Engineer: A glutamine on one of the target's helices sits against the nanobody's CDR3. The target is the FKBP-type PPIase domain of trigger factor from Methylobacillus flagellatus.

Target: GDKINISLIAYIDDQEVERTDENGLDLIIGEGGRFPAFESELSGNKAGSNKVFEIAYPEDHKPEQLAGKTVRYDVTFNTVEQAKLP

Starting nanobody: QVQLQESGGGLVQPGGSLRLSCSASGSIRRFSVMGWYRQALGKQRELVANIWSGGLTDYIDSVKGRFTISRDNAKNMVYLQMNSLKPEDTAVYFCNAYLLINPEPGDEYDYWGQGTQVTVSS

In silico complex, binder last:
């Protein structure tokens, strides 16, 4: 899919647990094996937009670090390059 | 390639202390979560402690108050200070590092060290 650059802050119990640096993070939608609900939230967003969402990871989630956690993500979509298909 | 290297394990008497260290090298600049897991003979590997890059910590109940996890984000280091050690803490301790979001498609998000033995003799 689409190639995006995002800025992301993640919270657990309202405490910041992750933040991208000033360069953000380059991702290709649909590649990389991310948790499906998280991947779904990254699709279909416009450059310049911001989105806040929560993912409640199941108790049996692998890898175990996220099992049973609810993570709130604050994501800014810095750039979006749509994939072109022949 | 990411490599995790543990150190600081050894033999100690009950009530003693050890400090485990783990360094992460390779292409990943900062991990979202670093932590320690342990595996005693004949048992499944279990979480001991995690620390998120923002400082949030998780401990299993059996080590709470005795073990302290810390990290140095600039050096990609994680540490486990183990005080008041008991025979039931005897295990191989594994360093673990995890990326919440991995930019590399198809790569593992979960990295493990080789393990360091901790033995608490009665």
């Amino acid at each position: 899919g689409d190639k995006i650059n995002i800025s992301l802050i993640a919270y657990i119990d309202d405490q910041e647990v992750e933040r991208t640096d000033e360069n953000g993070l380059d991702l290709i939608i649909g590649e990389g094996g991310r948790f499906p609900a998280f991947e779904s939230e990254l699709s279909g967003n416009k450059a310049g937009s911001n989105k806040v969402f929560e993912i409640a990871y199941p108790e049996d989630h692998k890898p175990e670090q996220l099992a049973g956690k609810t993570v709130r993500y604050d994501v800014t979509f810095n750039t979006v390059e749509q994939a072109k298909l022949p | 390639q990411v490599q995790l290297q543990e150190s600081g394990g050894g033999l100690v008497q009950p009530g003693g202390s050890l400090r485990l260290s783990c360094s992460a090298s390779g292409s990943i600049r900062r991990f979202s979560v670093m932590g320690w897991y342990r595996q005693a003979l004949g048992k499944q590997r279990e979480l001991v402690a995690n620390i998120w890059s923002g400082g949030l910590t998780d401990y299993i109940d059996s080590v709470k108050g005795r073990f302290t996890i810390s990290r140095d984000n600039a050096k990609n280091m994680v540490y486990l200070q183990m005080n008041s050690l008991k025979p039931e803490d005897t295990a191989v301790y594994f360093c673990n590092a995890y990326l919440l979001i991995n930019p590399e498609p198809g790569d593992e998000y979960d990295y493990w060290g080789q393990g360091t033995q901790v033995t608490v003799s009665s």

Analyst: That is Gln65, with each chain numbered sequentially rather than by an antibody scheme. Every structure and outcome here is computed, not measured. Swapped residues are the nanobody's, and those they touch are the target's.

Engineer: What about Asn50→Ser + Leu56→Arg in CDR2? Asn50 grazes Gln65, and Leu56 packs against Ile12 and Val17.

Analyst: The pair is predicted to strengthen binding and becomes the working design. Ser50 still grazes Gln65. Arg56 keeps leucine's contacts, adds Gln15 and forms a salt bridge with Asp13, which may outweigh sitting near the positive Lys69.

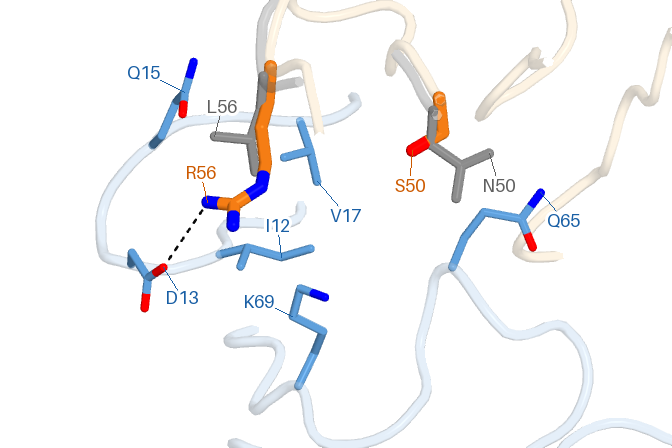
Leu56→Arg + Asn50→Ser near Ile12, Asp13, Val17 and Gln65, with old side chains gray, new ones orange and target residues blue. Here and below, any dashes link polar atoms that lie close in one sampled model; some don't hold up in repeat predictions, and the text doesn't count them.

Engineer: Gly54→Phe + Asn96→His? Gly54 makes a backbone hydrogen bond with Val17, and Asn96 in CDR3 hydrogen-bonds to Gln65.

Analyst: These are predicted to weaken binding. His96 keeps its bond. Phe54 lies along Glu16, Val17 and Glu18 but loses the backbone pairing, possibly the greater cost.

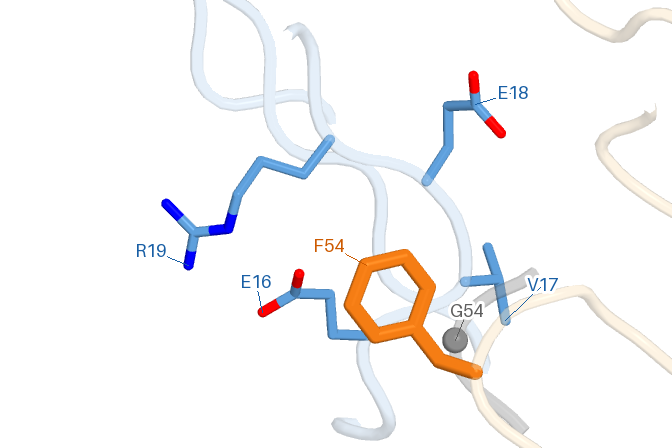
Gly54→Phe beside Glu16, Val17 and Glu18.

Engineer: Ser50→Asn + Trp52→Tyr + Tyr98→Glu? Ser50 brushes Gln65, Trp52 covers Ile12, Val17 and Leu66, and Tyr98 meets Pro63 and Leu66.

Analyst: Predicted binding weakens sharply, and no reliable pose emerges. A hydroxyl and a charge may both suit this nonpolar surface poorly.

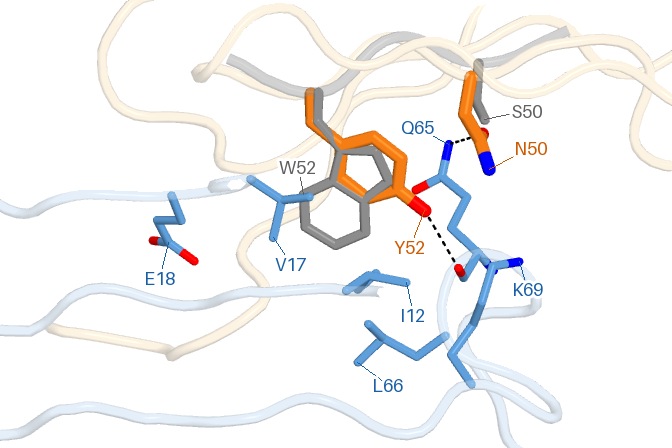
Trp52→Tyr + Ser50→Asn near Ile12, Val17, Gln65 and Leu66.

Engineer: Ile28→Ser + Trp52→Phe + Tyr98→Phe? Ile28 in CDR1 has no lasting contact, and the two rings flank Leu66.

Analyst: This candidate is predicted to strengthen binding and is carried forward. Ser28 stays unengaged, Phe52 keeps tryptophan's partners, and Phe98 adds Gln65. The nanobody's framework Tyr37 also engages Glu64. Purely nonpolar rings may fit better, though no swap is tested alone.

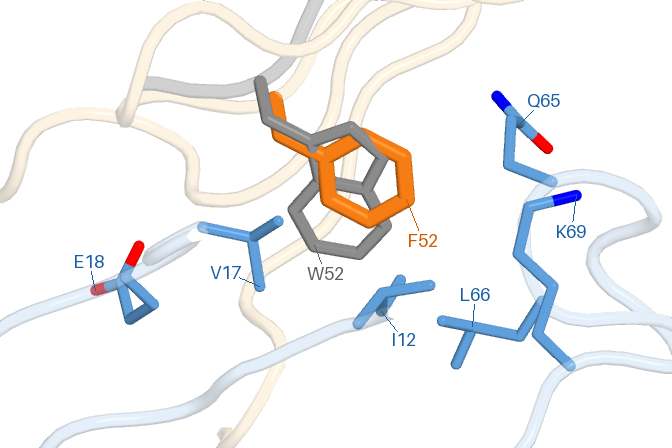
Trp52→Phe against Ile12, Val17 and Leu66.

Engineer: Ile101→Pro + Tyr109→Ser in CDR3? Ile101 sits among Leu8, Leu25, Leu27 and Phe38, while Tyr109 touches Gly33 and Pro63.

Analyst: Together they are predicted to strengthen binding, giving a new working design. Pro101 trades Leu27 for Arg34, and Ser109 loses steady contact. Proline may stiffen the loop while still filling the hydrophobic patch.

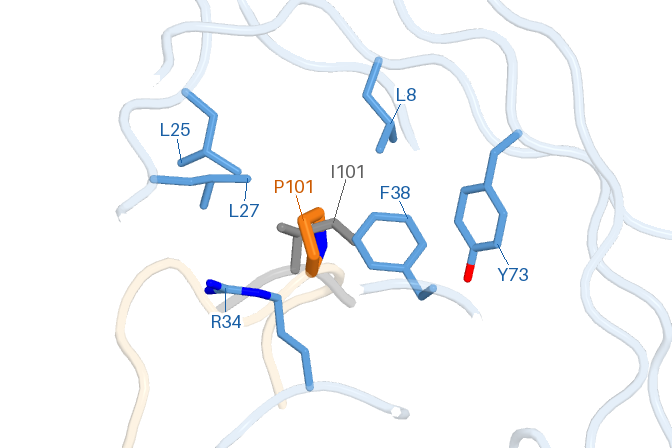
Ile101→Pro among Leu8, Leu25, Arg34 and Phe38.

Engineer: Met34→Leu + Gly54→Asp? Met34 just reaches Gln65, and Gly54 pairs with Val17's backbone.

Analyst: The prediction is much weaker binding. Leu34 makes no steady contact. Asp54 touches Gln15 and Val17 but, like phenylalanine, loses the backbone bond, suggesting that the pairing depends on glycine.

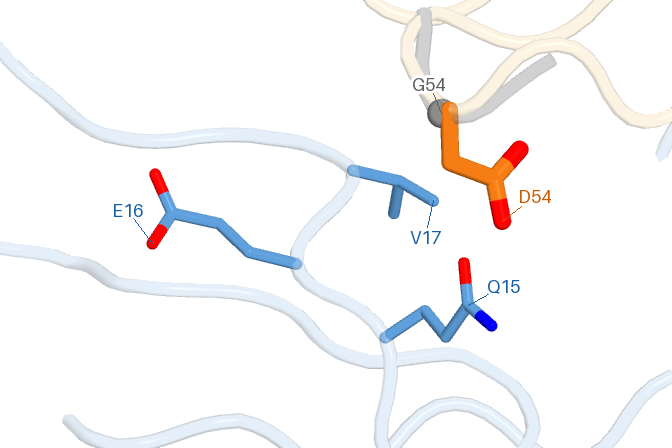
Gly54→Asp near Gln15, Glu16 and Val17, with the old binder laid onto the new pose.

Engineer: Val33→Tyr + Gly54→Asp + Asn102→Arg? Val33 rests on Gln65, while Gly54 and Asn102 make backbone hydrogen bonds to Val17 and Arg34, respectively.

Analyst: They are predicted to weaken binding greatly, leaving the pose uncertain. Asp54 is again a suspect, and Arg102 could repel the target's Arg34.

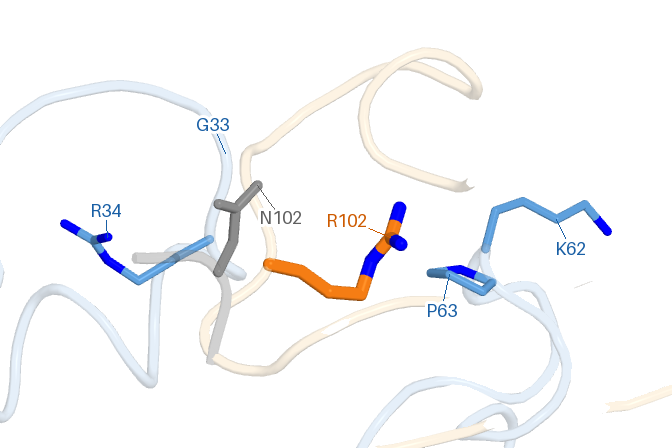
Asn102→Arg near Gly33 and Arg34, laid onto the earlier design's pose.

Engineer: Ser50→Tyr + Ser53→Thr? Ser50 now packs against Gln65, and Ser53 hydrogen-bonds to Glu18 and Val17's backbone.

Analyst: Here the model predicts weaker binding. Tyr50 keeps Gln65 and bonds to Lys69, but the nanobody's Asp58 loses its salt bridge to that lysine. Thr53 only skims its partners. The lost polar links may explain the decline.

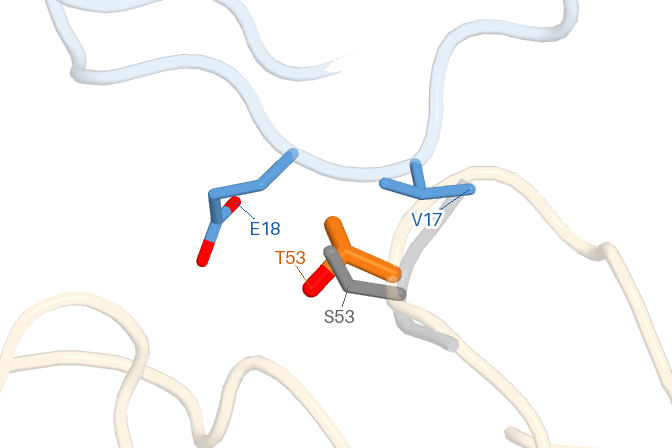
Ser53→Thr beside Val17 and Glu18.

Engineer: Phe52→Tyr + Asp58→Ile + Phe98→Asn? Phe52 covers Ile12, Val17 and Leu66, Asp58 pairs with Lys69, and Phe98 covers Pro63, Gln65 and Leu66.

Analyst: Expected binding weakens steeply, with no dependable pose. Removing a salt bridge while making both ring positions more polar offers several plausible causes.

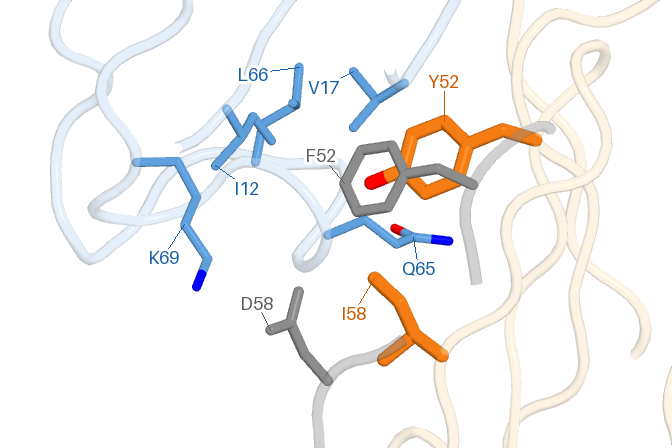
Phe52→Tyr + Asp58→Ile near Ile12, Val17, Leu66 and Lys69.

Engineer: Phe52→Glu + Pro105→Thr? Phe52 has those same nonpolar partners, and Pro105 grazes Glu31 and Gly32.

Analyst: A large weakening of binding is predicted, and the complex cannot be placed confidently. Burying a carboxylate among hydrophobic residues is probably costly, and losing proline may loosen CDR3.

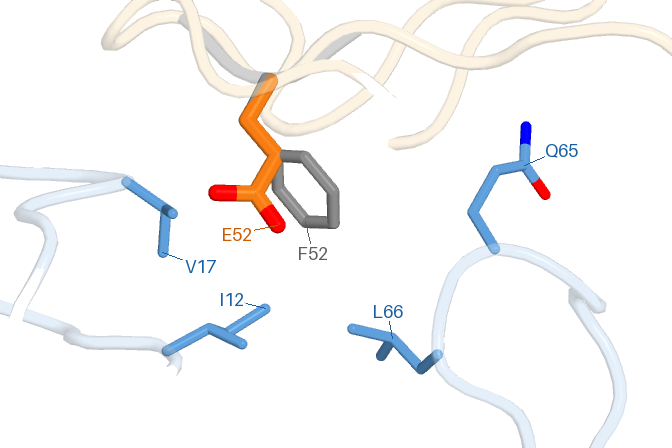
Phe52→Glu near Ile12, Val17 and Leu66, laid onto the earlier design's pose.

Engineer: Arg30→Gly + Ser32→Gly in CDR1? Both hold Glu18, by a salt bridge and a hydrogen bond, respectively.

Analyst: This is predicted to weaken binding substantially. Gly30 loses contact, and Gly32 merely brushes Val17 and Glu18. The glutamate apparently needs polar partners, which glycine has no side chain to supply.

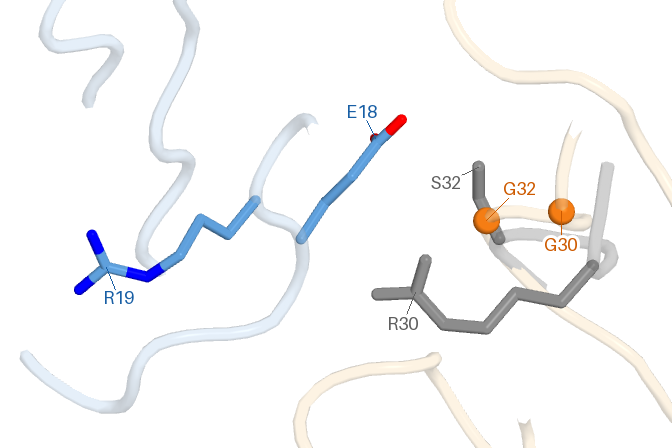
Ser32→Gly + Arg30→Gly near Glu18 and Arg19.

Engineer: Arg56→Ala + Gly106→Phe? Arg56 spans Ile12, Gln15 and Val17 and pairs with Asp13, while Gly106 bonds backbone to backbone with Gly33.

Analyst: Binding comes out far weaker in the prediction. Ala56 has no steady partner, and Phe106 exchanges the backbone bond for packing against Lys62 and Pro63. That probably cannot repay both losses.

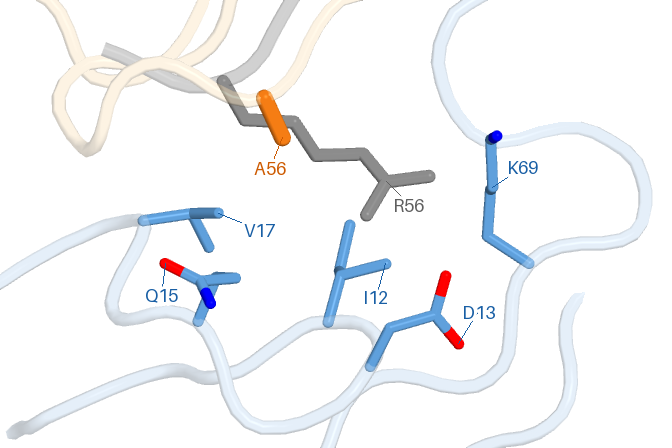
Arg56→Ala near Ile12, Asp13, Gln15 and Val17.

Engineer: Ser32→Tyr + Phe52→Trp? Ser32 bonds to Glu18, and Phe52 sits on Ile12, Val17 and Leu66.

Analyst: These are predicted to weaken binding markedly. Trp52 adds Gln65, while Tyr32 packs against Glu18 and Leu66 without the hydrogen bond. The nanobody's Arg30 also loses Glu18. Earlier designs accommodate tryptophan, so Tyr32 seems the likelier cause.

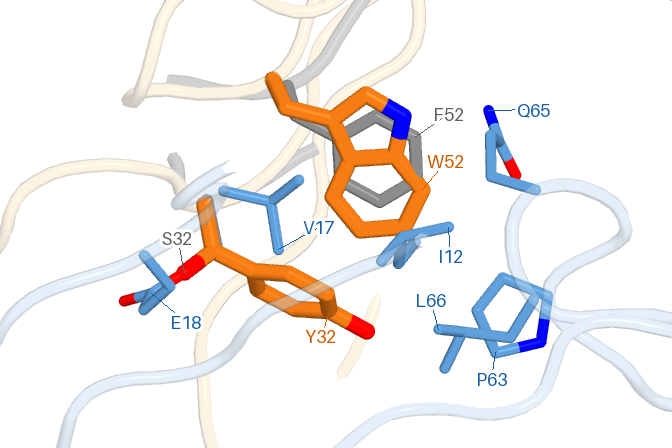
Phe52→Trp + Ser32→Tyr near Val17, Glu18 and Leu66.

Engineer: Phe98→Lys + Leu100→Val? Phe98 lies over Pro63, Gln65 and Leu66, and Leu100 meets Tyr73.

Analyst: Modelled binding weakens heavily. Lys98 retains only Pro63, Val100 loses steady contact, and the nanobody's Arg30 and Ser32 lose their bonds to Glu18. Poorer nonpolar coverage may unsettle the wider interface.

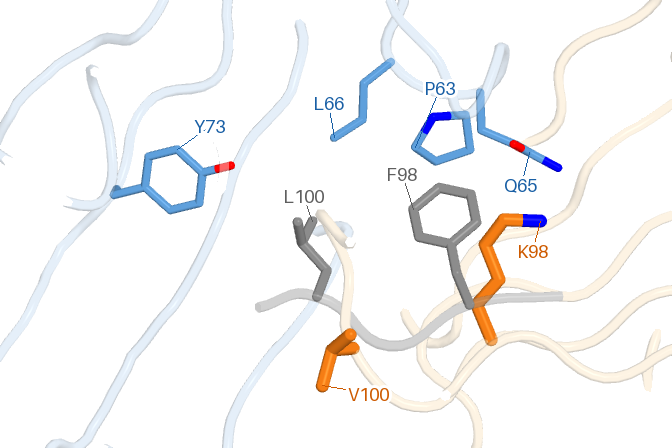
Phe98→Lys + Leu100→Val near Pro63, Leu66 and Tyr73.

Engineer: Ser53→Thr + Gly55→Asn + Pro101→Trp? Ser53 bonds to Val17 and Glu18, Gly55 skims Gln15, and Pro101 contacts Leu8, Leu25, Arg34 and Phe38.

Analyst: The candidate is predicted to weaken binding severely. Thr53 bonds to both partners this time, and Asn55 has none. Trp101 trades Arg34 for Glu18 and Thr20, while the nanobody's Leu100 and Asp110 lose their packing. The large ring may displace CDR3.

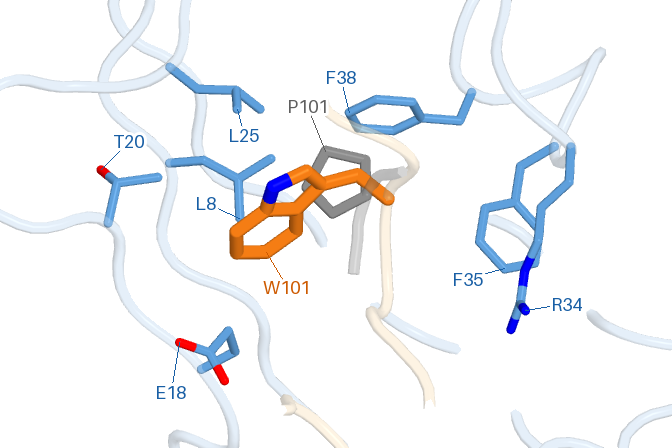
Pro101→Trp among Leu8, Glu18, Thr20, Leu25 and Phe38.

Engineer: Ser50→Leu + Arg56→Asn + Phe98→Trp? Ser50 and Phe98 both meet Gln65, and Arg56 pairs with Asp13.

Analyst: Far weaker binding is predicted, without a trustworthy pose to explain it. Crowding around Gln65 and loss of the salt bridge are both possible.

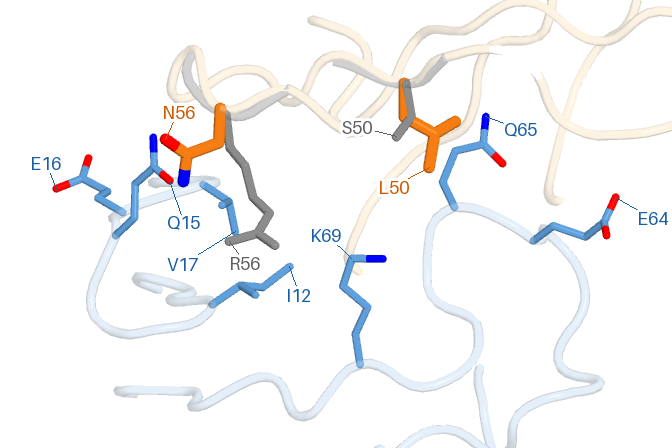
Arg56→Asn + Ser50→Leu near Ile12, Val17 and Gln65, laid onto the earlier design's pose.

Engineer: Which design stands best overall?

Analyst: The working design, with Ile28→Ser + Asn50→Ser + Trp52→Phe + Leu56→Arg + Tyr98→Phe + Ile101→Pro + Tyr109→Ser. It is predicted to bind far more strongly than the start, with a confidently modelled interface.

Final nanobody: QVQLQESGGGLVQPGGSLRLSCSASGSSRRFSVMGWYRQALGKQRELVASIFSGGRTDYIDSVKGRFTISRDNAKNMVYLQMNSLKPEDTAVYFCNAFLLPNPEPGDESDYWGQGTQVTVSS

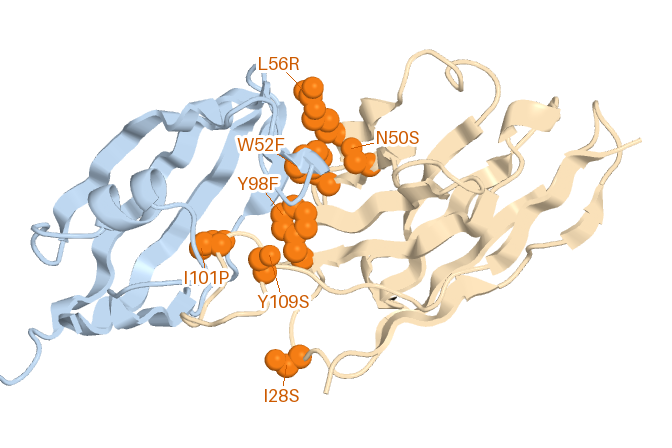
The whole final complex, target pale blue and binder pale orange, with side chains that differ from the start as orange spheres.

Engineer: What does this target want from a binder?

Analyst: Swaps come in groups, so individual roles are inferred. The predictions favor phenylalanines at nanobody positions 52 and 98 around the target's Leu66, leucine at 100 against Tyr73, and a compact nonpolar residue such as proline at 101 against Phe38.

Around that core, they favor the nanobody's Arg30, Ser32 and Ser53 facing Glu18, Arg56 facing Asp13, and Asp58 facing Lys69. A small residue at 50 suits Gln65, which the nanobody's Tyr37 and Asn96 hydrogen-bond. Glycines at 54 and 106 preserve backbone pairing with the target.

They disfavor charge or added polarity at 52 and 98, bulk at 32, 50 and 101, and trading hydrogen bonds for extra packing.